Designing a minibinder against a GGDEF domain

An exposed leucine on a β-strand sits in the middle of this binding site, with a helix to one side and a proline-containing loop to the other. The target is a GGDEF domain-containing protein from Burkholderiaceae, and the binder has 69 residues. All structures and outcomes here come from computer prediction, not from laboratory measurement.

Target sequence: GVGAVAGWPRMSCAAPRPITMMIDVDHFKAYNDHYGHPDGDAALQAVARCIQANLRRPGDLAARYGGEEFCVVLPGSDLDSANVVAETIRRAILVLNIPHARSASTALTVSIGAASGTPASSGEPRAATLTKAADAQLYRAKTSGRNRTMP

Starting binder: MNFEGFTSKEALAFILFFYDYSDDEKEQKEYLKDLIELNKDISKEEVIEFLKKNSKDGKLLKEYKEEVK

Co-folded model of the target and the binder:
Amino acid sequence: GVGAVAGWPRMSCAAPRPITMMIDVDHFKAYNDHYGHPDGDAALQAVARCIQANLRRPGDLAARYGGEEFCVVLPGSDLDSANVVAETIRRAILVLNIPHARSASTALTVSIGAASGTPASSGEPRAATLTKAADAQLYRAKTSGRNRTMP
Amino acid sequence: MNFEGFTSKEALAFILFFYDYSDDEKEQKEYLKDLIELNKDISKEEVIEFLKKNSKDGKLLKEYKEEVK
Repeated sequence: GVGAVAGWPRMSCAAPRPITMMIDVDHFKAYNDHYGHPDGDAALQAVARCIQANLRRPGDLAARYGGEEFCVVLPGSDLDSANVVAETIRRAILVLNIPHARSASTALTVSIGAASGTPASSGEPRAATLTKAADAQLYRAKTSGRNRTMP
Repeated sequence: MNFEGFTSKEALAFILFFYDYSDDEKEQKEYLKDLIELNKDISKEEVIEFLKKNSKDGKLLKEYKEEVK
């Protein structure tokens, strides 16, 4: 039976690798160029609070991963649930209605990539594998028009 | 990593998760540096209490205590 595997931690063999979301603020350089860096910093703080406010489970984690990039880890979720969370976050950021004069949508938006962590290759640090596939999905979201979640 | 816009407890949880997930000593040293940087915003005692409660094997707790002596 599926649940009868002896000798392994209850979560490690049956549980999928954590789902990660990589989130990037669309056209942020242009935002800063137009509004100035103090307004850019305020926008990033608003996005950070919005992301955290929309995480549903106690073990869900978020941080700013780069200058305008955020990382979310959802250890207890599958990809379908993670996509629901990602879309909730993307829409919540739209609802903030932060003006962005240099965006076609006239409001500040984010692009999101979600994926399961991957197995580490030889010589690859394991923690780097948590974000690798999600970052590839983020690239796809950005190149297919931004303001969307991939897959 | 940058935790501006997040609380110290949110940052602690994120750092601990990545430290515990890592199997690379160089990566783990970087996460320890991130944790030390948080001492600007959160006391050593609070970090120690968080790690006692949440660290799986106590390794980050031991390393943190050594660094903040």

That leucine is the target's L61. The binder's first helix lays F14, F17, F18 and Y21 across it and the nearby surface. The binder's N-terminal loop runs beside target A63 and R64, and its second helix meets the target's P125–A128 stretch. Each variant is made from, and compared with, the parent sequence, meaning the best design so far.

1. Which way does predicted binding move with E27I? Sharply downward. In the binder's second helix, E27 rests against target P125 and hydrogen-bonds to the backbone of A128. With isoleucine, the model finds no reliable placement for the binder. A hydrocarbon side chain cannot make that bond, which may explain part of the loss.

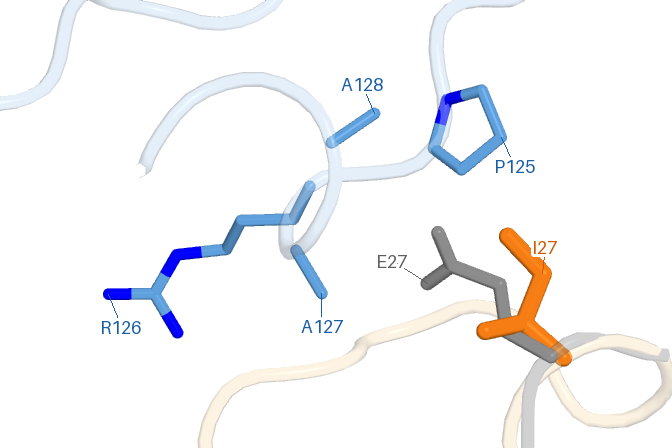
E27I laid onto the parent's pose near target P125–A128, with the old side chain gray, the new one orange and target residues blue. These views use one predicted model apiece and draw its polar contacts as dashes; the text counts only contacts that most of the models share.

2. Does Y31F compromise modelled binding? No, it improves it, and F31 joins the parent sequence. Both rings lie against target A127 from the binder's second helix. Dropping the hydroxyl may suit a small nonpolar neighbor, but the contact is the same and does not itself explain the gain.

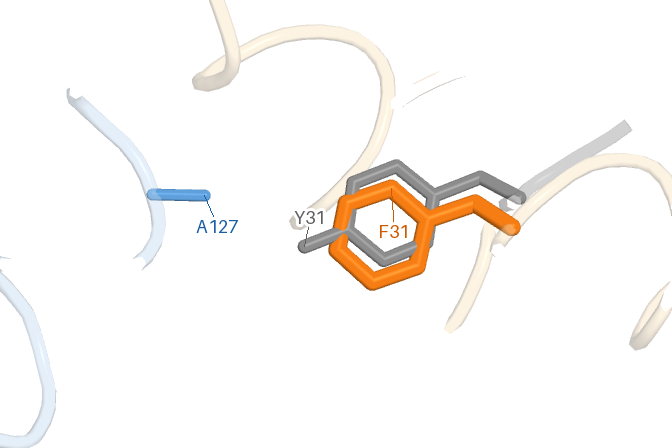
Y31F beside target A127.

3. Is expected binding increased, decreased or unchanged by G5K with E10D? Greatly decreased. Binder G5, in the N-terminal loop, only grazes the target helix, whereas K5 lies against target Y65 and G66. In the binder's first helix, position 10 trades target Q52 for A63. The binder shifts, and although F6 and F18 find new contacts, N2 loses its backbone hydrogen bond to target R64. Either mutation could be responsible.

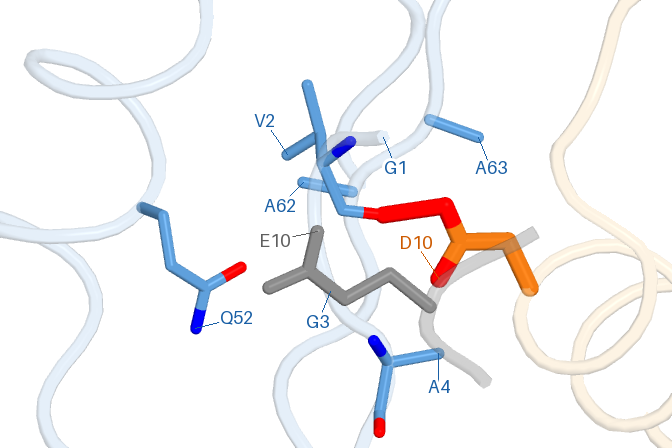
E10D with target Q52, A62, A63 and the N-terminal residues G1–A4.

4. In which direction does E4R take predicted binding? Neither; it stays about level, and the parent is kept. In the current parent, the binder's loop residue E4 touches and hydrogen-bonds to target Q45. R4 gives that up and brings its positive charge near target R64. This looks unfavorable, so the contacts do not account for the tolerance.

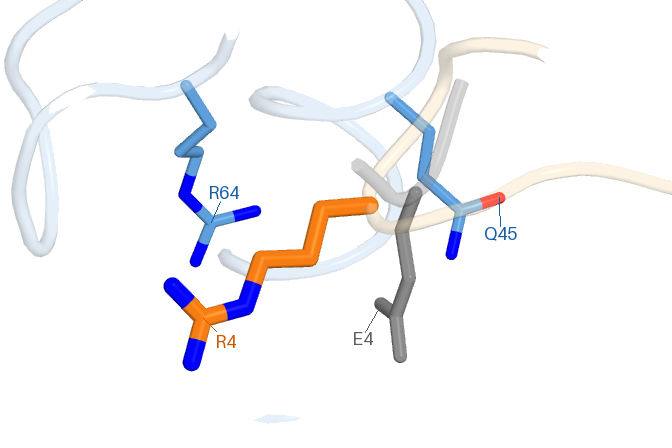
E4R with target Q45 and R64.

5. Does A13G weaken computed binding relative to the parent? Yes, it does, so A13 stays for now. Alanine and glycine at this position in the binder's first helix both just brush target L61. Glycine generally makes helices less stable, but the interface itself offers no explanation.

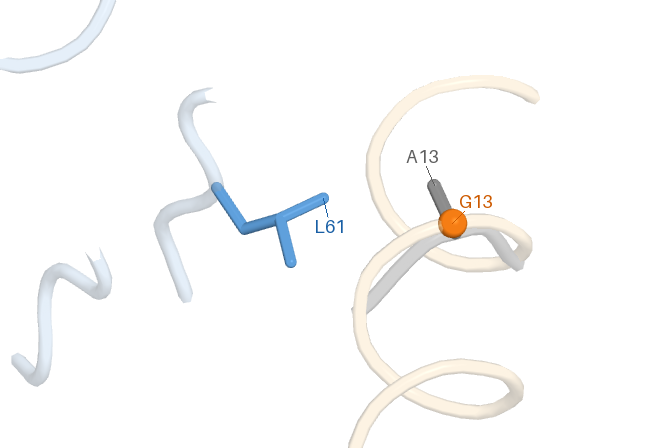
A13G next to target L61.

6. Does E10L raise predicted binding, lower it or leave it unchanged? It lowers it greatly. Binder E10 lies against target Q52, and with leucine no dependable complex emerges. The glutamine and the nearby strand backbone offer polar groups that leucine cannot pair with, a plausible source of the mismatch.

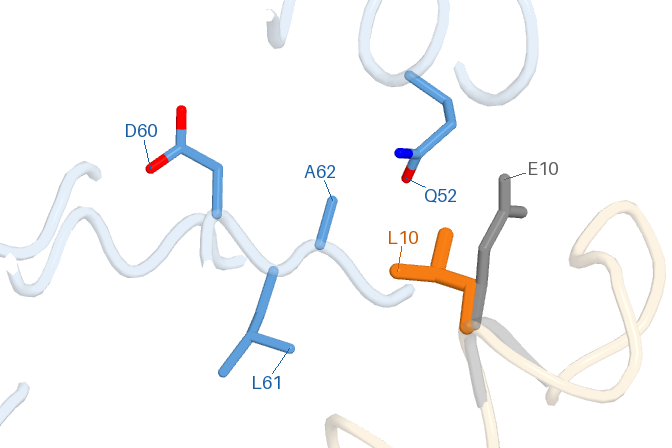
E10L laid onto the parent's pose among target Q52, D60, L61 and A62.

7. Where does modelled binding go with E10N? Upward, and N10 is carried forward. Asparagine keeps the contact with target Q52 and adds a hydrogen bond to the backbone of target A62. The binder's loop also engages more closely: F6 reaches target I51, and T7 touches Q52 and hydrogen-bonds to it through its own backbone. A short, neutral amide appears to fit this strand edge better than glutamate or leucine.

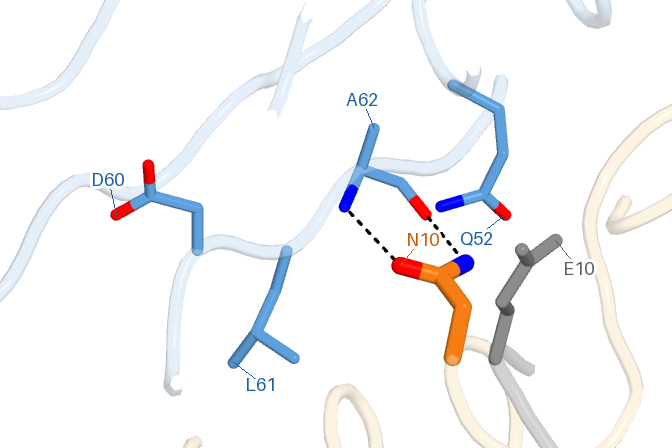
E10N among target Q52, D60, L61 and A62.

8. Does D24Y compromise expected binding? No, it roughly matches the parent, which keeps D24. This residue sits in the loop after the binder's first helix and leans on target P125, as does the tyrosine. Aromatic rings often stack well on proline, but here the larger side chain finds no additional partner.

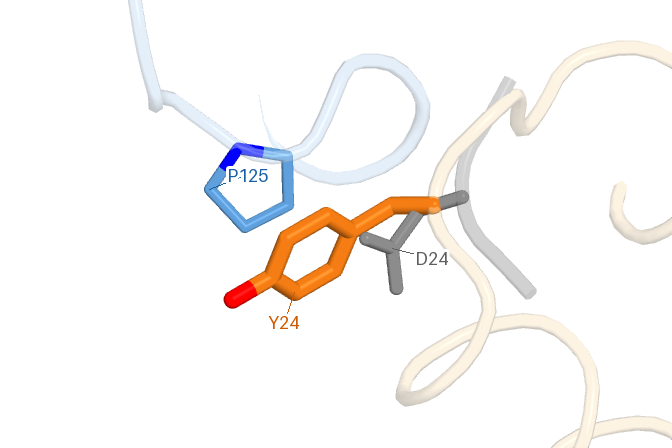
D24Y against target P125.

9. Do N2F and D24E together increase predicted binding, decrease it or leave it alone? They decrease it greatly. Binder N2 touches target R64 and pairs with it backbone to backbone; F2 keeps the touch without the hydrogen bond. Binder E24 leaves target P125 and only skims E124, while binder E27 loses its bond to the target's A128 backbone. Both ends of the interface loosen, and the two mutations cannot be judged separately.

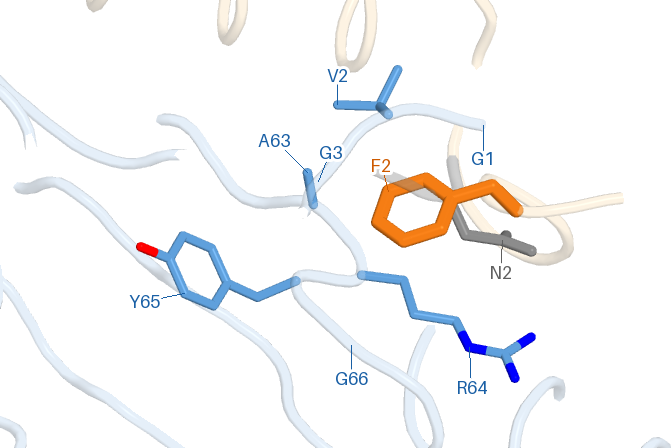
N2F near the target's A63–G66 and G1–G3 stretches.

10. Which way does computed binding move with G5V and F14Y? Far downward. Binder V5 presses on target A48 and R49, which glycine hardly reaches. Binder F14 covers target L61, A62, A63 and C71, and tyrosine swaps A62 for Y65. The binder's M1, N2 and F3 lose interactions with target A63–Y65. Valine may crowd the loop, or the hydroxyl may disturb a nonpolar patch; this variant cannot tell us which.

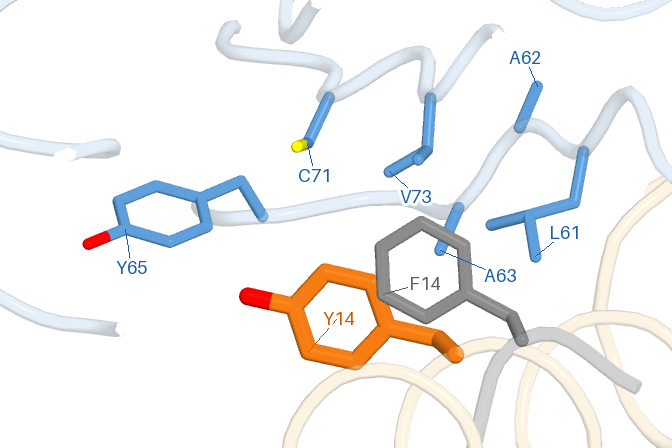
F14Y over target L61, A62, A63, Y65, C71 and V73.

11. Does combining E4R and A13G compromise predicted binding? No, it improves it, and both enter the parent sequence. Binder R4 lies against target Q45, as E4 does in this parent, and binder G13 remains at the fringe of target L61. These contacts do not explain the gain. Singly, before N10 was present, the mutations were neutral and harmful respectively, so their effects seem to depend on each other or on the surrounding sequence.

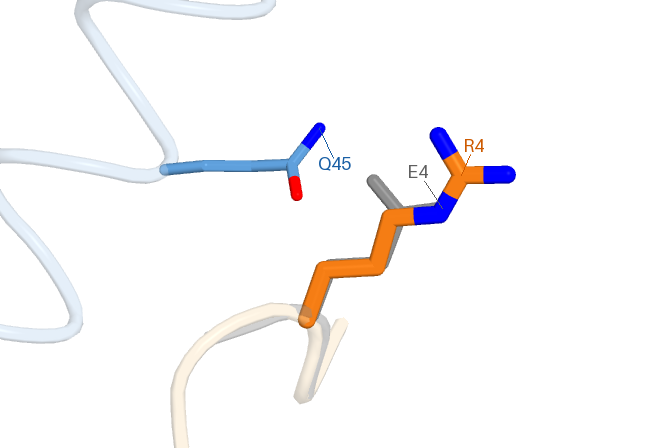
E4R beside target Q45.

12. Is modelled binding increased, decreased or unchanged by F6L? Greatly decreased. From the binder's loop, F6 reaches between the target's helix and strands, touching A48, I51, Q52, A62, A63 and F70. Leucine retains only the alanines. Binder R4 also leaves target Q45, and binder T7 loses its hydrogen bonds to Q52. The full ring probably both fills this pocket and holds the loop in place.

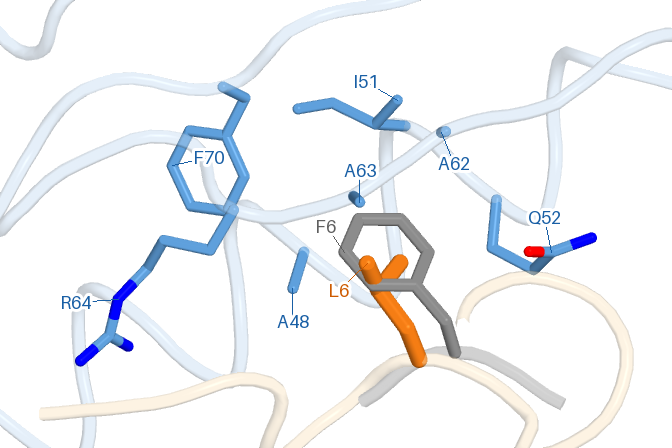
F6L among target A48, I51, Q52, A62, A63, R64 and F70.

13. In which direction do T7N and F14L take expected binding? Steeply downward. The binder's loop residue T7 hydrogen-bonds to target Q52 through both side chain and backbone, whereas N7 scarcely meets it. Binder L14 stays on the strand patch, exchanging target Y65 for V73. Binder F17 and F18 gain contacts, but N2 and R4 let go of target R64 and Q45. The loosened loop may explain the drop, though neither mutation is isolated.

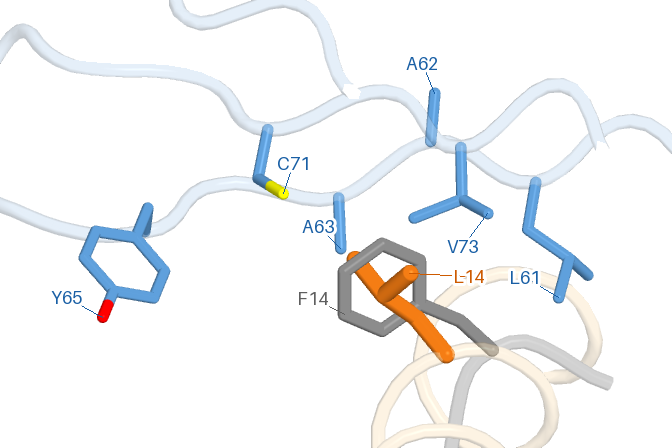
F14L over target L61, A62, A63, Y65, C71 and V73.

14. Does E27L weaken predicted binding? Yes, and the parent keeps E27. The binder's glutamate now hydrogen-bonds to the backbones of target A127 and A128, while leucine retains only the contact with P125. Binder F31 also slips off target A127, and binder F14 off Y65. The loss is milder than with isoleucine in an earlier parent, but both results suggest that this backbone needs a polar partner.

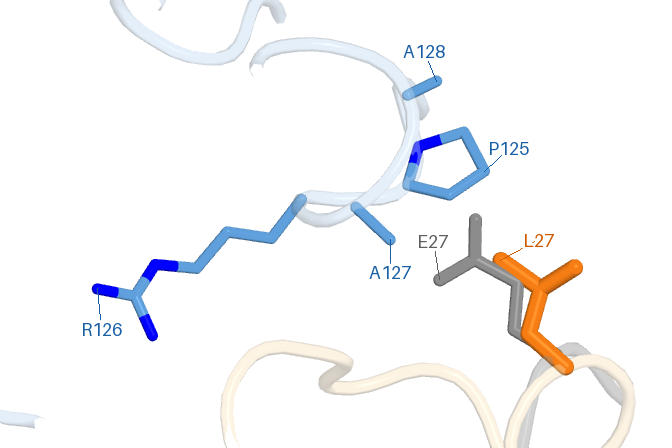
E27L near target P125, R126, A127 and A128.

15. Does F14K raise computed binding, lower it or leave it as it is? It lowers it greatly. Binder F14 sits on target L61, A62, A63, Y65 and C71, and the lysine variant has no trustworthy bound arrangement. Replacing a broad ring with a charged, flexible chain is probably costly on such a nonpolar surface.

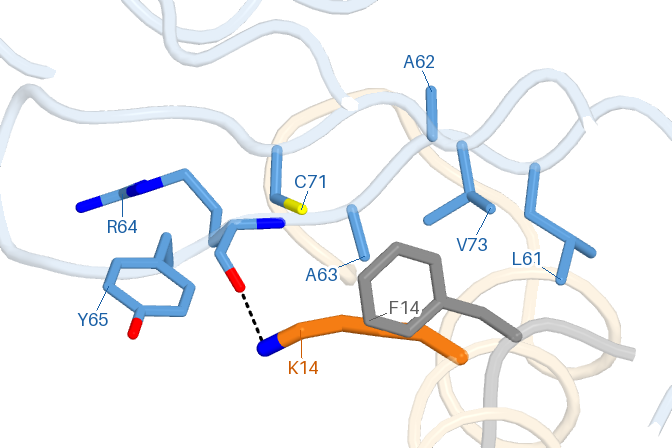
F14K over target L61–Y65, C71 and V73.

16. Where does predicted binding go with F17D and Y21V? Far downward. In the binder's first helix, F17 covers target P18, L61, V73 and P75. Binder Y21 lies against target P18, R126, A127 and L130, and its backbone hydrogen-bonds to R126. The model cannot place the variant with confidence. Putting a charge on nonpolar surface and shrinking a large ring could each do harm, and their shares are unknown.

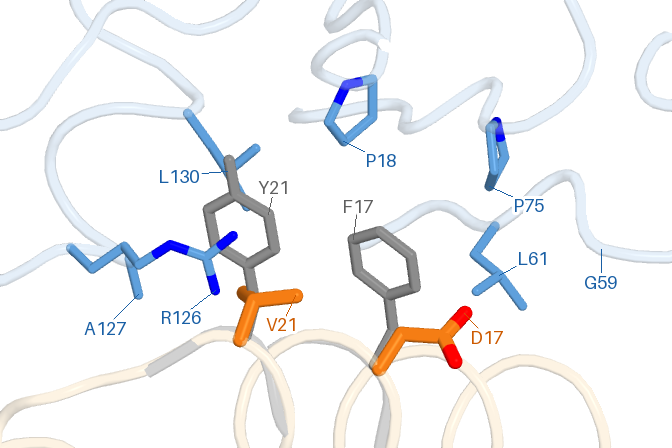
F17D and Y21V laid onto the parent's pose near target P18, L61, P75, R126, A127 and L130.

The best design is variant 11, which carries E4R, E10N, A13G and Y31F. Its predicted binding is far better than that of the starting binder, and its interface is modelled with confidence.

Final binder: MNFRGFTSKNALGFILFFYDYSDDEKEQKEFLKDLIELNKDISKEEVIEFLKKNSKDGKLLKEYKEEVK

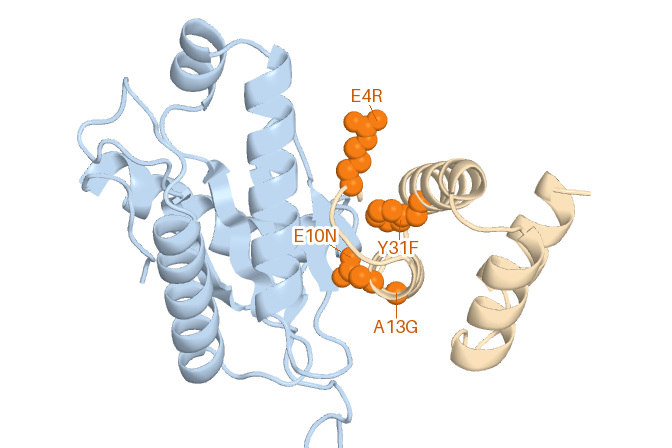
The final complex, with the target pale blue, the binder pale orange and the side chains that differ from the start as orange spheres.

The predictions favor an aromatic core on the binder. F6 fills the pocket by target A48, I51 and F70, and F14 covers the strands around target L61 and C71. Binder F17, F18 and Y21 continue across target P18, V73 and L130, although none was changed alone. Against target A127, phenylalanine is preferred to tyrosine at binder position 31.

Around that core, the predictions favor well-placed polar groups: binder N10 for the target's A62 backbone, and binder E27 for the backbones of A127 and A128. The best design also keeps binder T7 on target Q52 and the backbone pairing of binder N2 with target R64. Binder position 24 tolerates tyrosine, while R4 and G13 are supported only as a pair alongside N10. The changes to avoid are leucine at position 6, lysine at 14, aliphatic replacements at 10 or 27, and combinations that pull the binder's N-terminal loop off the target.